# A nanobody against a grass SKP1-like protein

How do you cover a greasy patch without stranding the charges around it? That was the chemical problem on this SKP1-like protein from the grass family, Poaceae. The site set a strand beside a helix, mixing hydrophobic side chains with carboxylates, lysines and exposed backbone groups.

The target: MAADKKEVADDTILLISSDGEHFNVPSAAASLSQLVSNMIENDCTTNGVPLPNVASKVLAKVIEYCVKHAAAAEDEEKELKSFDAEFMIDVDKNMLYGLLLASNFLNIKSLLDLCCQHTANLIKGKSPEQIRKEFGIKNDFTPEEEEIRKENTWAFE

The starting nanobody: QVQLQESGGGLVQAGGSLRLSCAASGHTSYIQSMGWFRQAPGKEREFVGAIDFPAGSTSYADSVKDRFTISRDNAKNTVYLEMNNLKPEDTAVYYCAASLVANVSPRFEEFAKYWGQGTQVTVSS

Every structure and outcome here was computed, and none was measured in an assay. Numbering runs sequentially along each chain, without an antibody scheme.

At the outset, the binder's CDR3 spanned strand and helix, with R107 pairing with target D19 and E21, and K113 with target E64. CDR2 met the strand and CDR1 the helix. Each trial modified the best design so far, the parent, which changed only when a variant beat it.

## Trial 1: F111L

We began in CDR3, where F111 rested against target F23, S56 and A60. With F111L, predicted recognition deteriorated sharply. Leucine only grazed target F23 and A60, suggesting that it could not fill the space the ring had occupied.

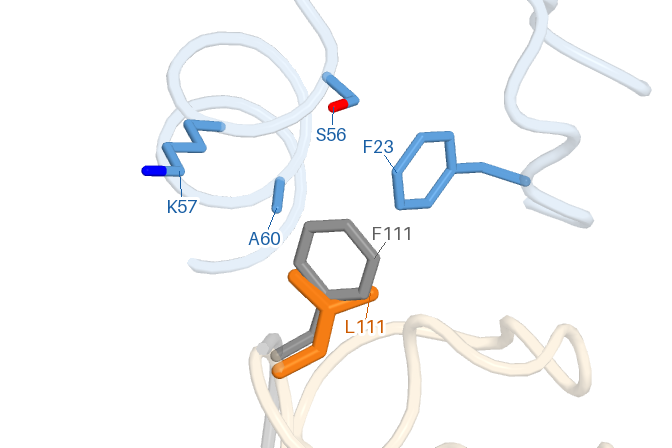
F111L near target F23, S56, K57 and A60, with the old side chain gray, the new one orange and target residues blue. Here and below, any dashes link polar atoms that lie close in one sampled model; some don't hold up in repeat predictions, and the text doesn't count them.

## Trial 2: Y30E, A102Y and F111H

Y30 in CDR1 packed and hydrogen-bonded with target K68, A102 in CDR3 paired backbone to backbone with target N24, and F111 covered the hydrophobic patch. Introducing Y30E, A102Y and F111H greatly decreased predicted affinity. No reliable pose emerged, so the blame could not be apportioned.

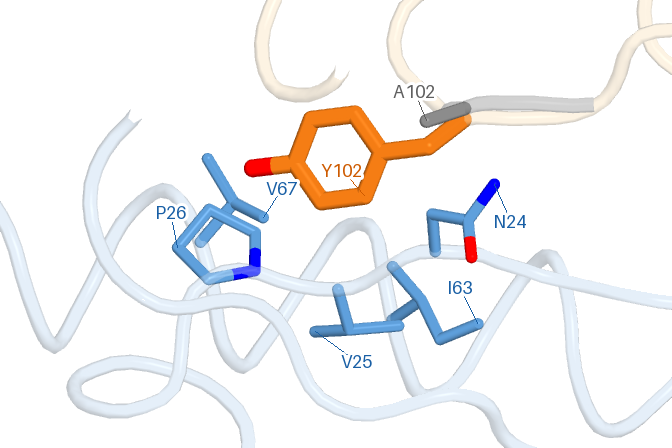
A102Y with target N24, V25, P26, I63 and V67.

## Trial 3: S29R

S29, in CDR1, had no lasting contact with the target. Applied to the parent, S29R favored binding in the prediction. Arginine formed a salt bridge with target E74, probably because its length brought an acidic stretch within reach. This variant became the parent.

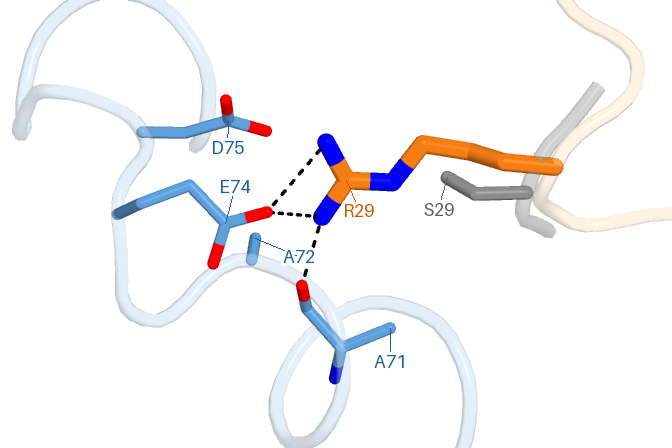
S29R with target A71, A72, E74 and D75.

## Trial 4: S57I, V101A and A102L

S57 in CDR2 brushed target N24, V101 in CDR3 lay against target F23, A60 and I63, and A102 held its backbone bond. Under S57I, V101A and A102L, modelled binding was severely impaired.

I57 packed on target N24 and L102 along N24 to P26, but the backbone bond vanished, and A101 kept only target A60. The binder's Y30, D52 and A55 also lost contacts. Added bulk on the strand apparently could not make up for those losses.

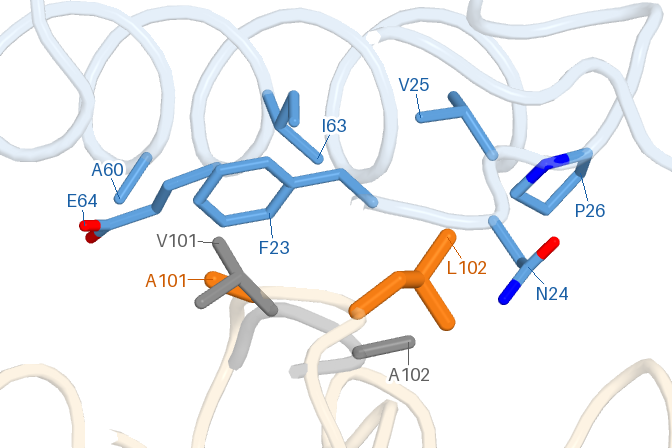
A102L and V101A with target F23, N24, V25, P26, A60, I63 and E64.

## Trial 5: L100D, A102P and N103F

In CDR3, L100 leaned on target E64, A102 bonded to target N24, and N103 touched target F23 while hydrogen-bonding to E21 and the H22 backbone. When the binder took on L100D, A102P and N103F, its predicted engagement was enhanced, giving us a new parent.

P102 packed against target N24, V25 and I63, and F103 against target E21 and F23. The binder's S57 gained a hydrogen bond to target N24, while F111 lost target F23. Broader nonpolar packing may have outweighed placing D100 beside the like-charged target E64, though no substitution was tested alone.

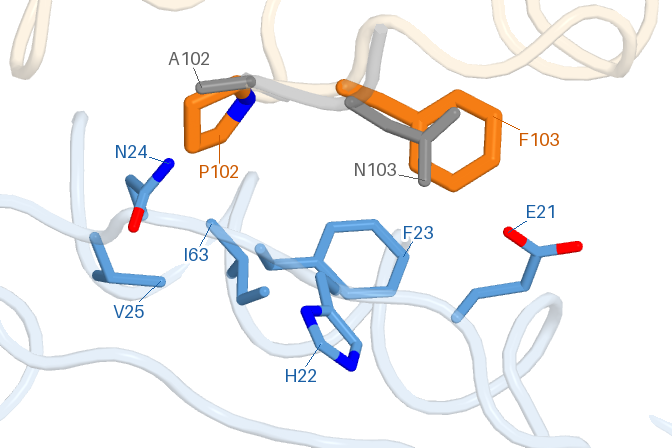
A102P and N103F with target E21, H22, F23, N24, V25 and I63.

## Trial 6: D52Y, S57L and S105T

D52 and S57 in CDR2 both hydrogen-bonded to target N24, and S105 in CDR3 to target E21. The D52Y, S57L, S105T variant was predicted to bind far more weakly than the parent. It docked differently: L57 met target N104 and L112, T105 skimmed target I123, and Y52 found no stable partner. Losing the polar anchors may have released the original pose.

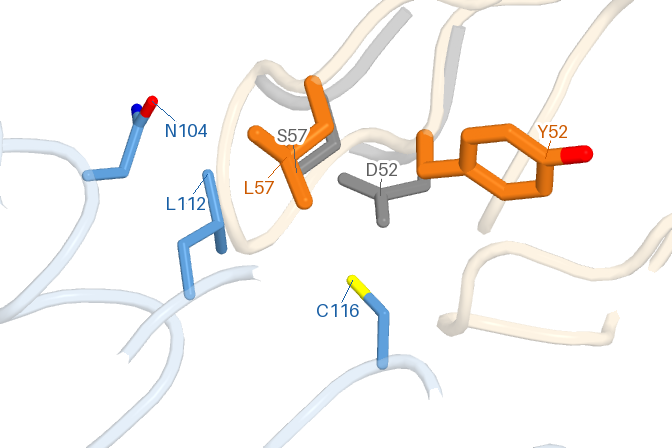
S57L and D52Y with target N104, L112 and C116, the old binder laid onto the new pose.

## Trial 7: D100N

D100 sat close to target E64, acid against acid. With D100N, predicted recognition continued essentially unaltered. Asparagine packed on that glutamate without the like charge, so the repulsion had probably cost little. The parent kept D100.

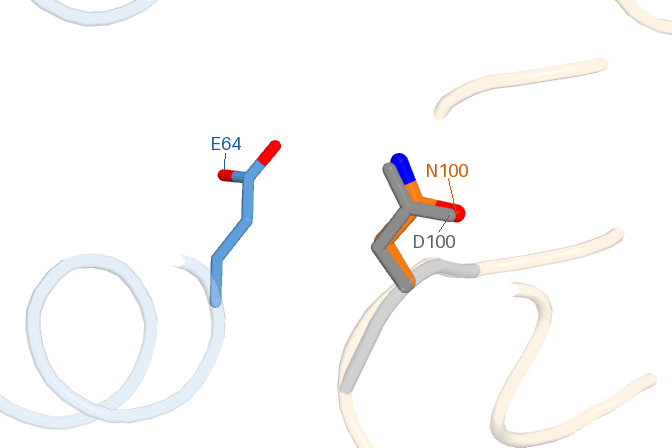
D100N beside target E64.

## Trial 8: A55G and P102S

A55 in CDR2 rested on target N24, and P102 on target N24, V25 and I63. Introducing A55G and P102S cut predicted affinity substantially. G55 hardly reached target T12 and N24. S102 packed on N24 and hydrogen-bonded to its backbone, but lost target V25 and I63. The polar contact seemingly could not repay the packing lost at both positions.

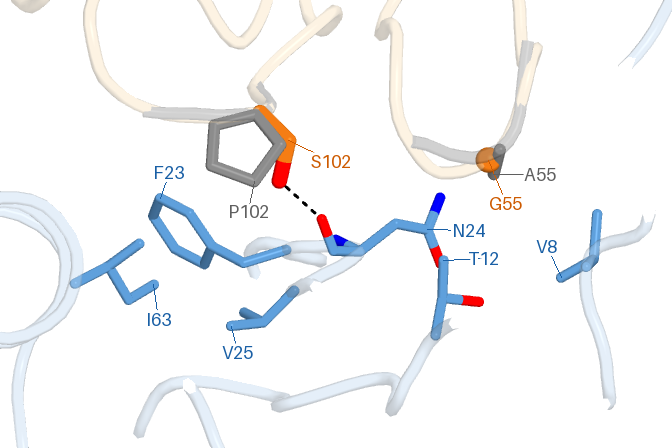
P102S and A55G with target V8, T12, F23, N24, V25 and I63.

## Trial 9: A55G and P102A

The same two residues, packed around target N24, were next replaced by glycine and alanine. Applied to the parent, A55G with P102A strongly disfavored modelled binding. A102 made the backbone bond to target N24 but missed V25 and I63, G55 made only glancing contact, and the binder's S57 lost its hydrogen bond. Thinner packing was again plausible, but both trials shared A55G, so proline's contribution remained uncertain.

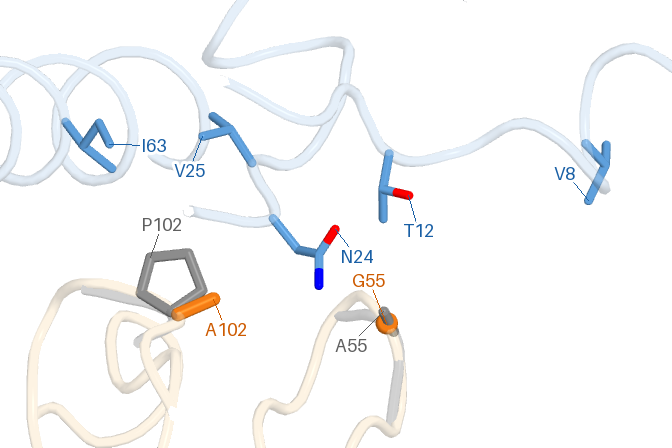
P102A and A55G with target V8, T12, N24, V25 and I63.

## Trial 10: D52N and S105R

D52 hydrogen-bonded to target N24, and S105 to target E21. Under D52N and S105R, predicted binding was badly impaired. Arginine might have seemed a natural partner for that glutamate, but there was no trustworthy pose from which to read a cause.

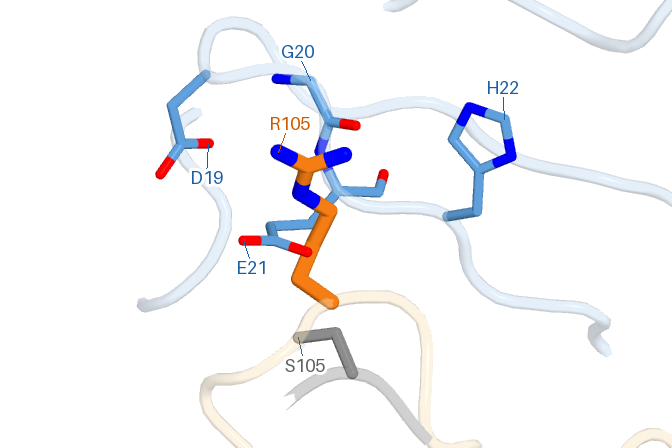
S105R with target D19, G20, E21 and H22, the variant laid onto the earlier design's pose.

## Trial 11: Y30G, A55T and F103R

Y30 lay against target K68 and A71, A55 against target N24, and F103 against target E21 and F23. When the binder took on Y30G, A55T and F103R, its computed engagement fell steeply.

R103 kept the packing and added a salt bridge to target E21, and T55 still touched target N24. However, G30 lost hold of the helix, and the binder's D52 and S57 lost their bonds to N24. Those losses probably outweighed the new charge pair.

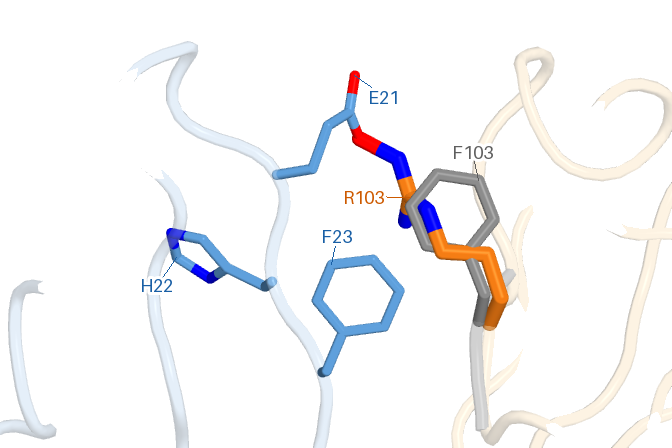
F103R with target E21, H22 and F23.

## Trial 12: D52R and S105R

We returned to D52 and S105, the hydrogen-bond partners of target N24 and E21. The D52R, S105R variant was a much weaker predicted binder than the parent, with no dependable pose. The shared S105R could have explained both this and trial 10, but so could the loss of aspartate.

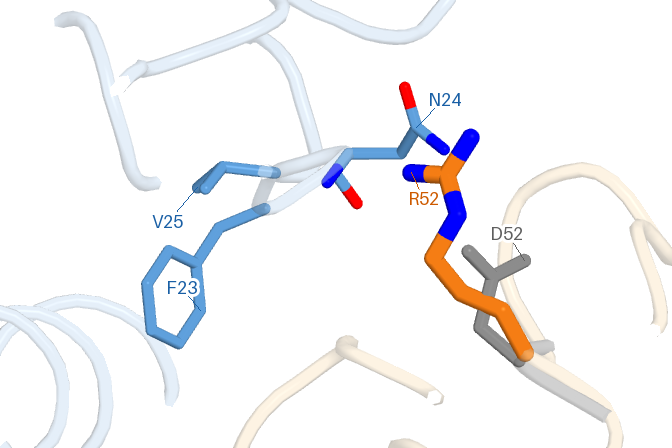
D52R with target F23, N24 and V25, the variant laid onto the earlier design's pose.

## Trial 13: V104S and S105G

In CDR3, V104 had no persistent target contact, while S105 bonded to target E21. With V104S and S105G, predicted recognition improved, and this became the parent.

Neither new residue held a contact, and the binder's S57 lost its bond to target N24, so the contacts did not explain the gain. Perhaps glycine eased the loop's turn, or serine suited an exposed position better than valine.

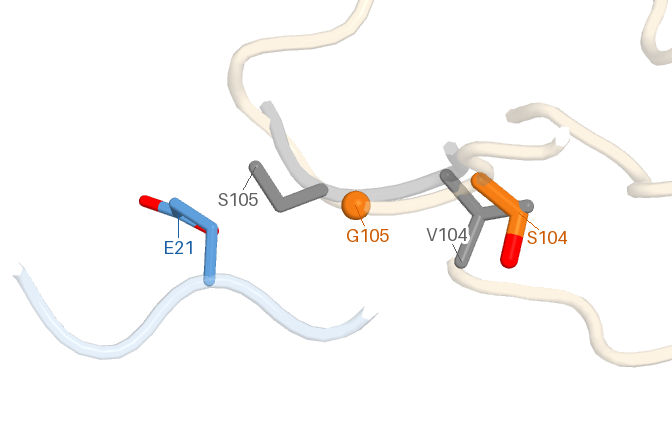
S105G and V104S near target E21.

## Trial 14: D100E

D100 still faced target E64. Introducing D100E left predicted affinity about unchanged, and it was not adopted. The longer acid also sat near that glutamate, again suggesting little sensitivity to the like charge.

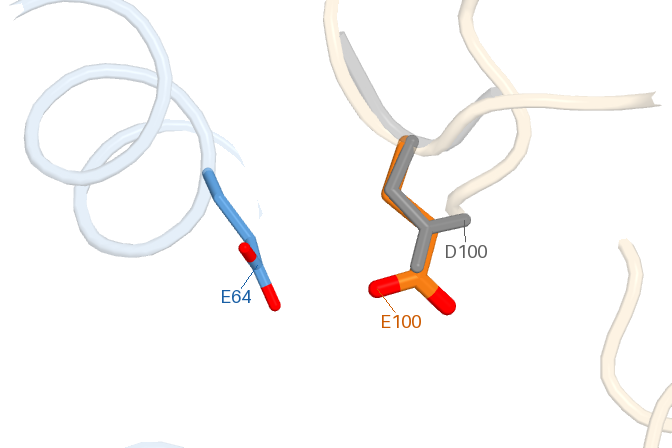
D100E beside target E64.

## Trial 15: Y30R

Y30 packed against target K68 and A71. Applied to the parent, Y30R was roughly neutral for predicted binding. Arginine formed salt bridges with target E64 and E86, and the binder's D100 now packed on E64. Charge pairing apparently compensated for aromatic packing, and the parent kept tyrosine.

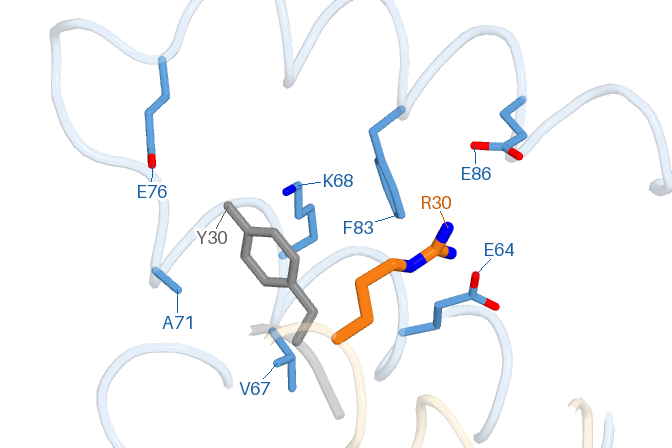
Y30R with target E64, V67, K68, A71, E76, F83 and E86.

## Trial 16: Y30Q and P102F

Y30 lay on the target helix, while P102 packed on target N24, V25 and I63 and now also shared a backbone bond with N24. Under Y30Q and P102F, modelled binding was heavily impaired. Phenylalanine may have been too large, but without a credible pose that remained conjecture.

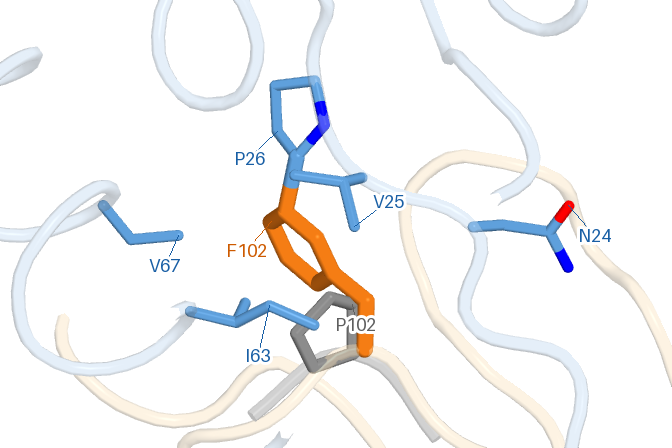
P102F with target N24, V25, P26, I63 and V67.

## Trial 17: D52S, S57F and P102I

All three positions met target N24: D52 by a hydrogen bond, S57 faintly, and P102 through backbone and packing. When the binder took on D52S, S57F and P102I, its predicted engagement dropped drastically. The pose was too uncertain to distinguish crowding from a lost anchor.

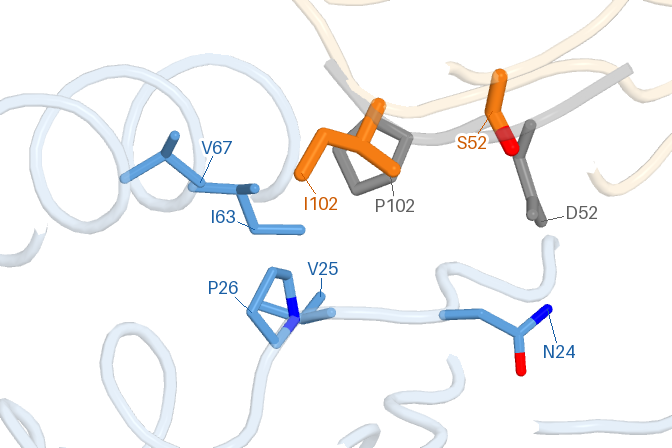
P102I and D52S with target N24, V25, P26, I63 and V67.

## Trial 18: S57E

S57 only brushed target N24. The S57E variant was about level with the parent in predicted binding and was not kept. Glutamate hydrogen-bonded to N24, but that bond perhaps offered little beyond what water could supply.

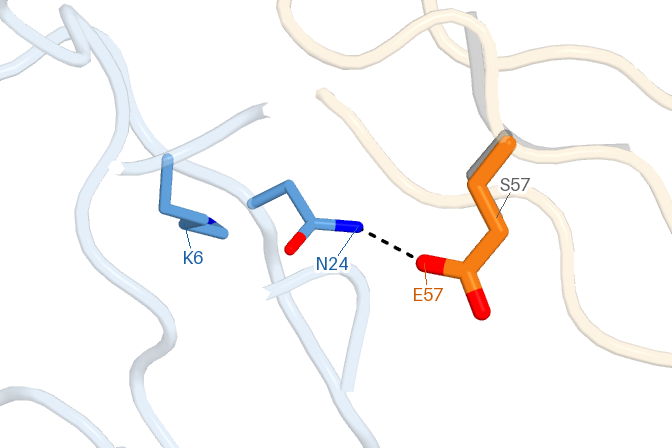
S57E with target K6 and N24.

## What the target wanted

The best design came from trial 13 and carried S29R, L100D, A102P, N103F, V104S and S105G. It was predicted to bind far better than the starting nanobody, with a confidently modelled interface.

Its sequence: QVQLQESGGGLVQAGGSLRLSCAASGHTRYIQSMGWFRQAPGKEREFVGAIDFPAGSTSYADSVKDRFTISRDNAKNTVYLEMNNLKPEDTAVYYCAASDVPFSGPRFEEFAKYWGQGTQVTVSS

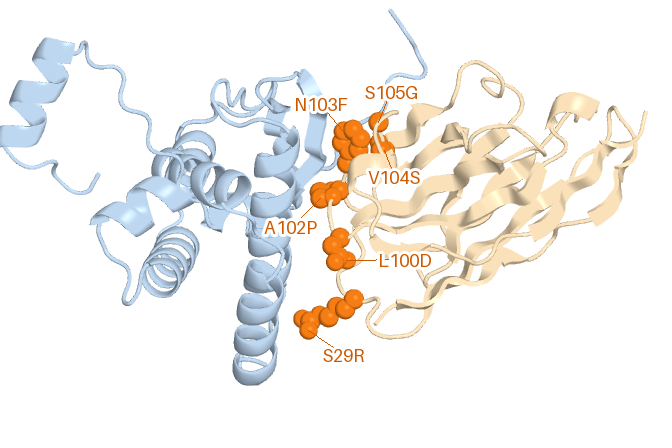
The whole final complex, with the target pale blue, the binder pale orange and side chains that differ from the start as orange spheres.

The predictions favored a hydrophobic CDR3 center: V101 and F111 on target F23 and A60, a compact P102 against target V25 and I63, and F103 over target E21 and F23. Of these, only F111 was tested alone, and leucine was a poor replacement.

Around that center, they favored positive charges facing the target's acids. R29 ended up pairing with target E76 and bonding to the A71 backbone, while the untested R107 and K113 kept their salt bridges. CDR2 retained D52 and A55 against target N24, and the best CDR3 had small residues at 104 and 105. There was latitude elsewhere: tyrosine or arginine at 30, serine or glutamate at 57, and aspartate, asparagine or glutamate at 100.

The predictions argued against replacing D52, shrinking A55 or V101, and putting bulky hydrophobic residues at 57 or 102 or arginine at 105, although each of those warnings came from combined substitutions.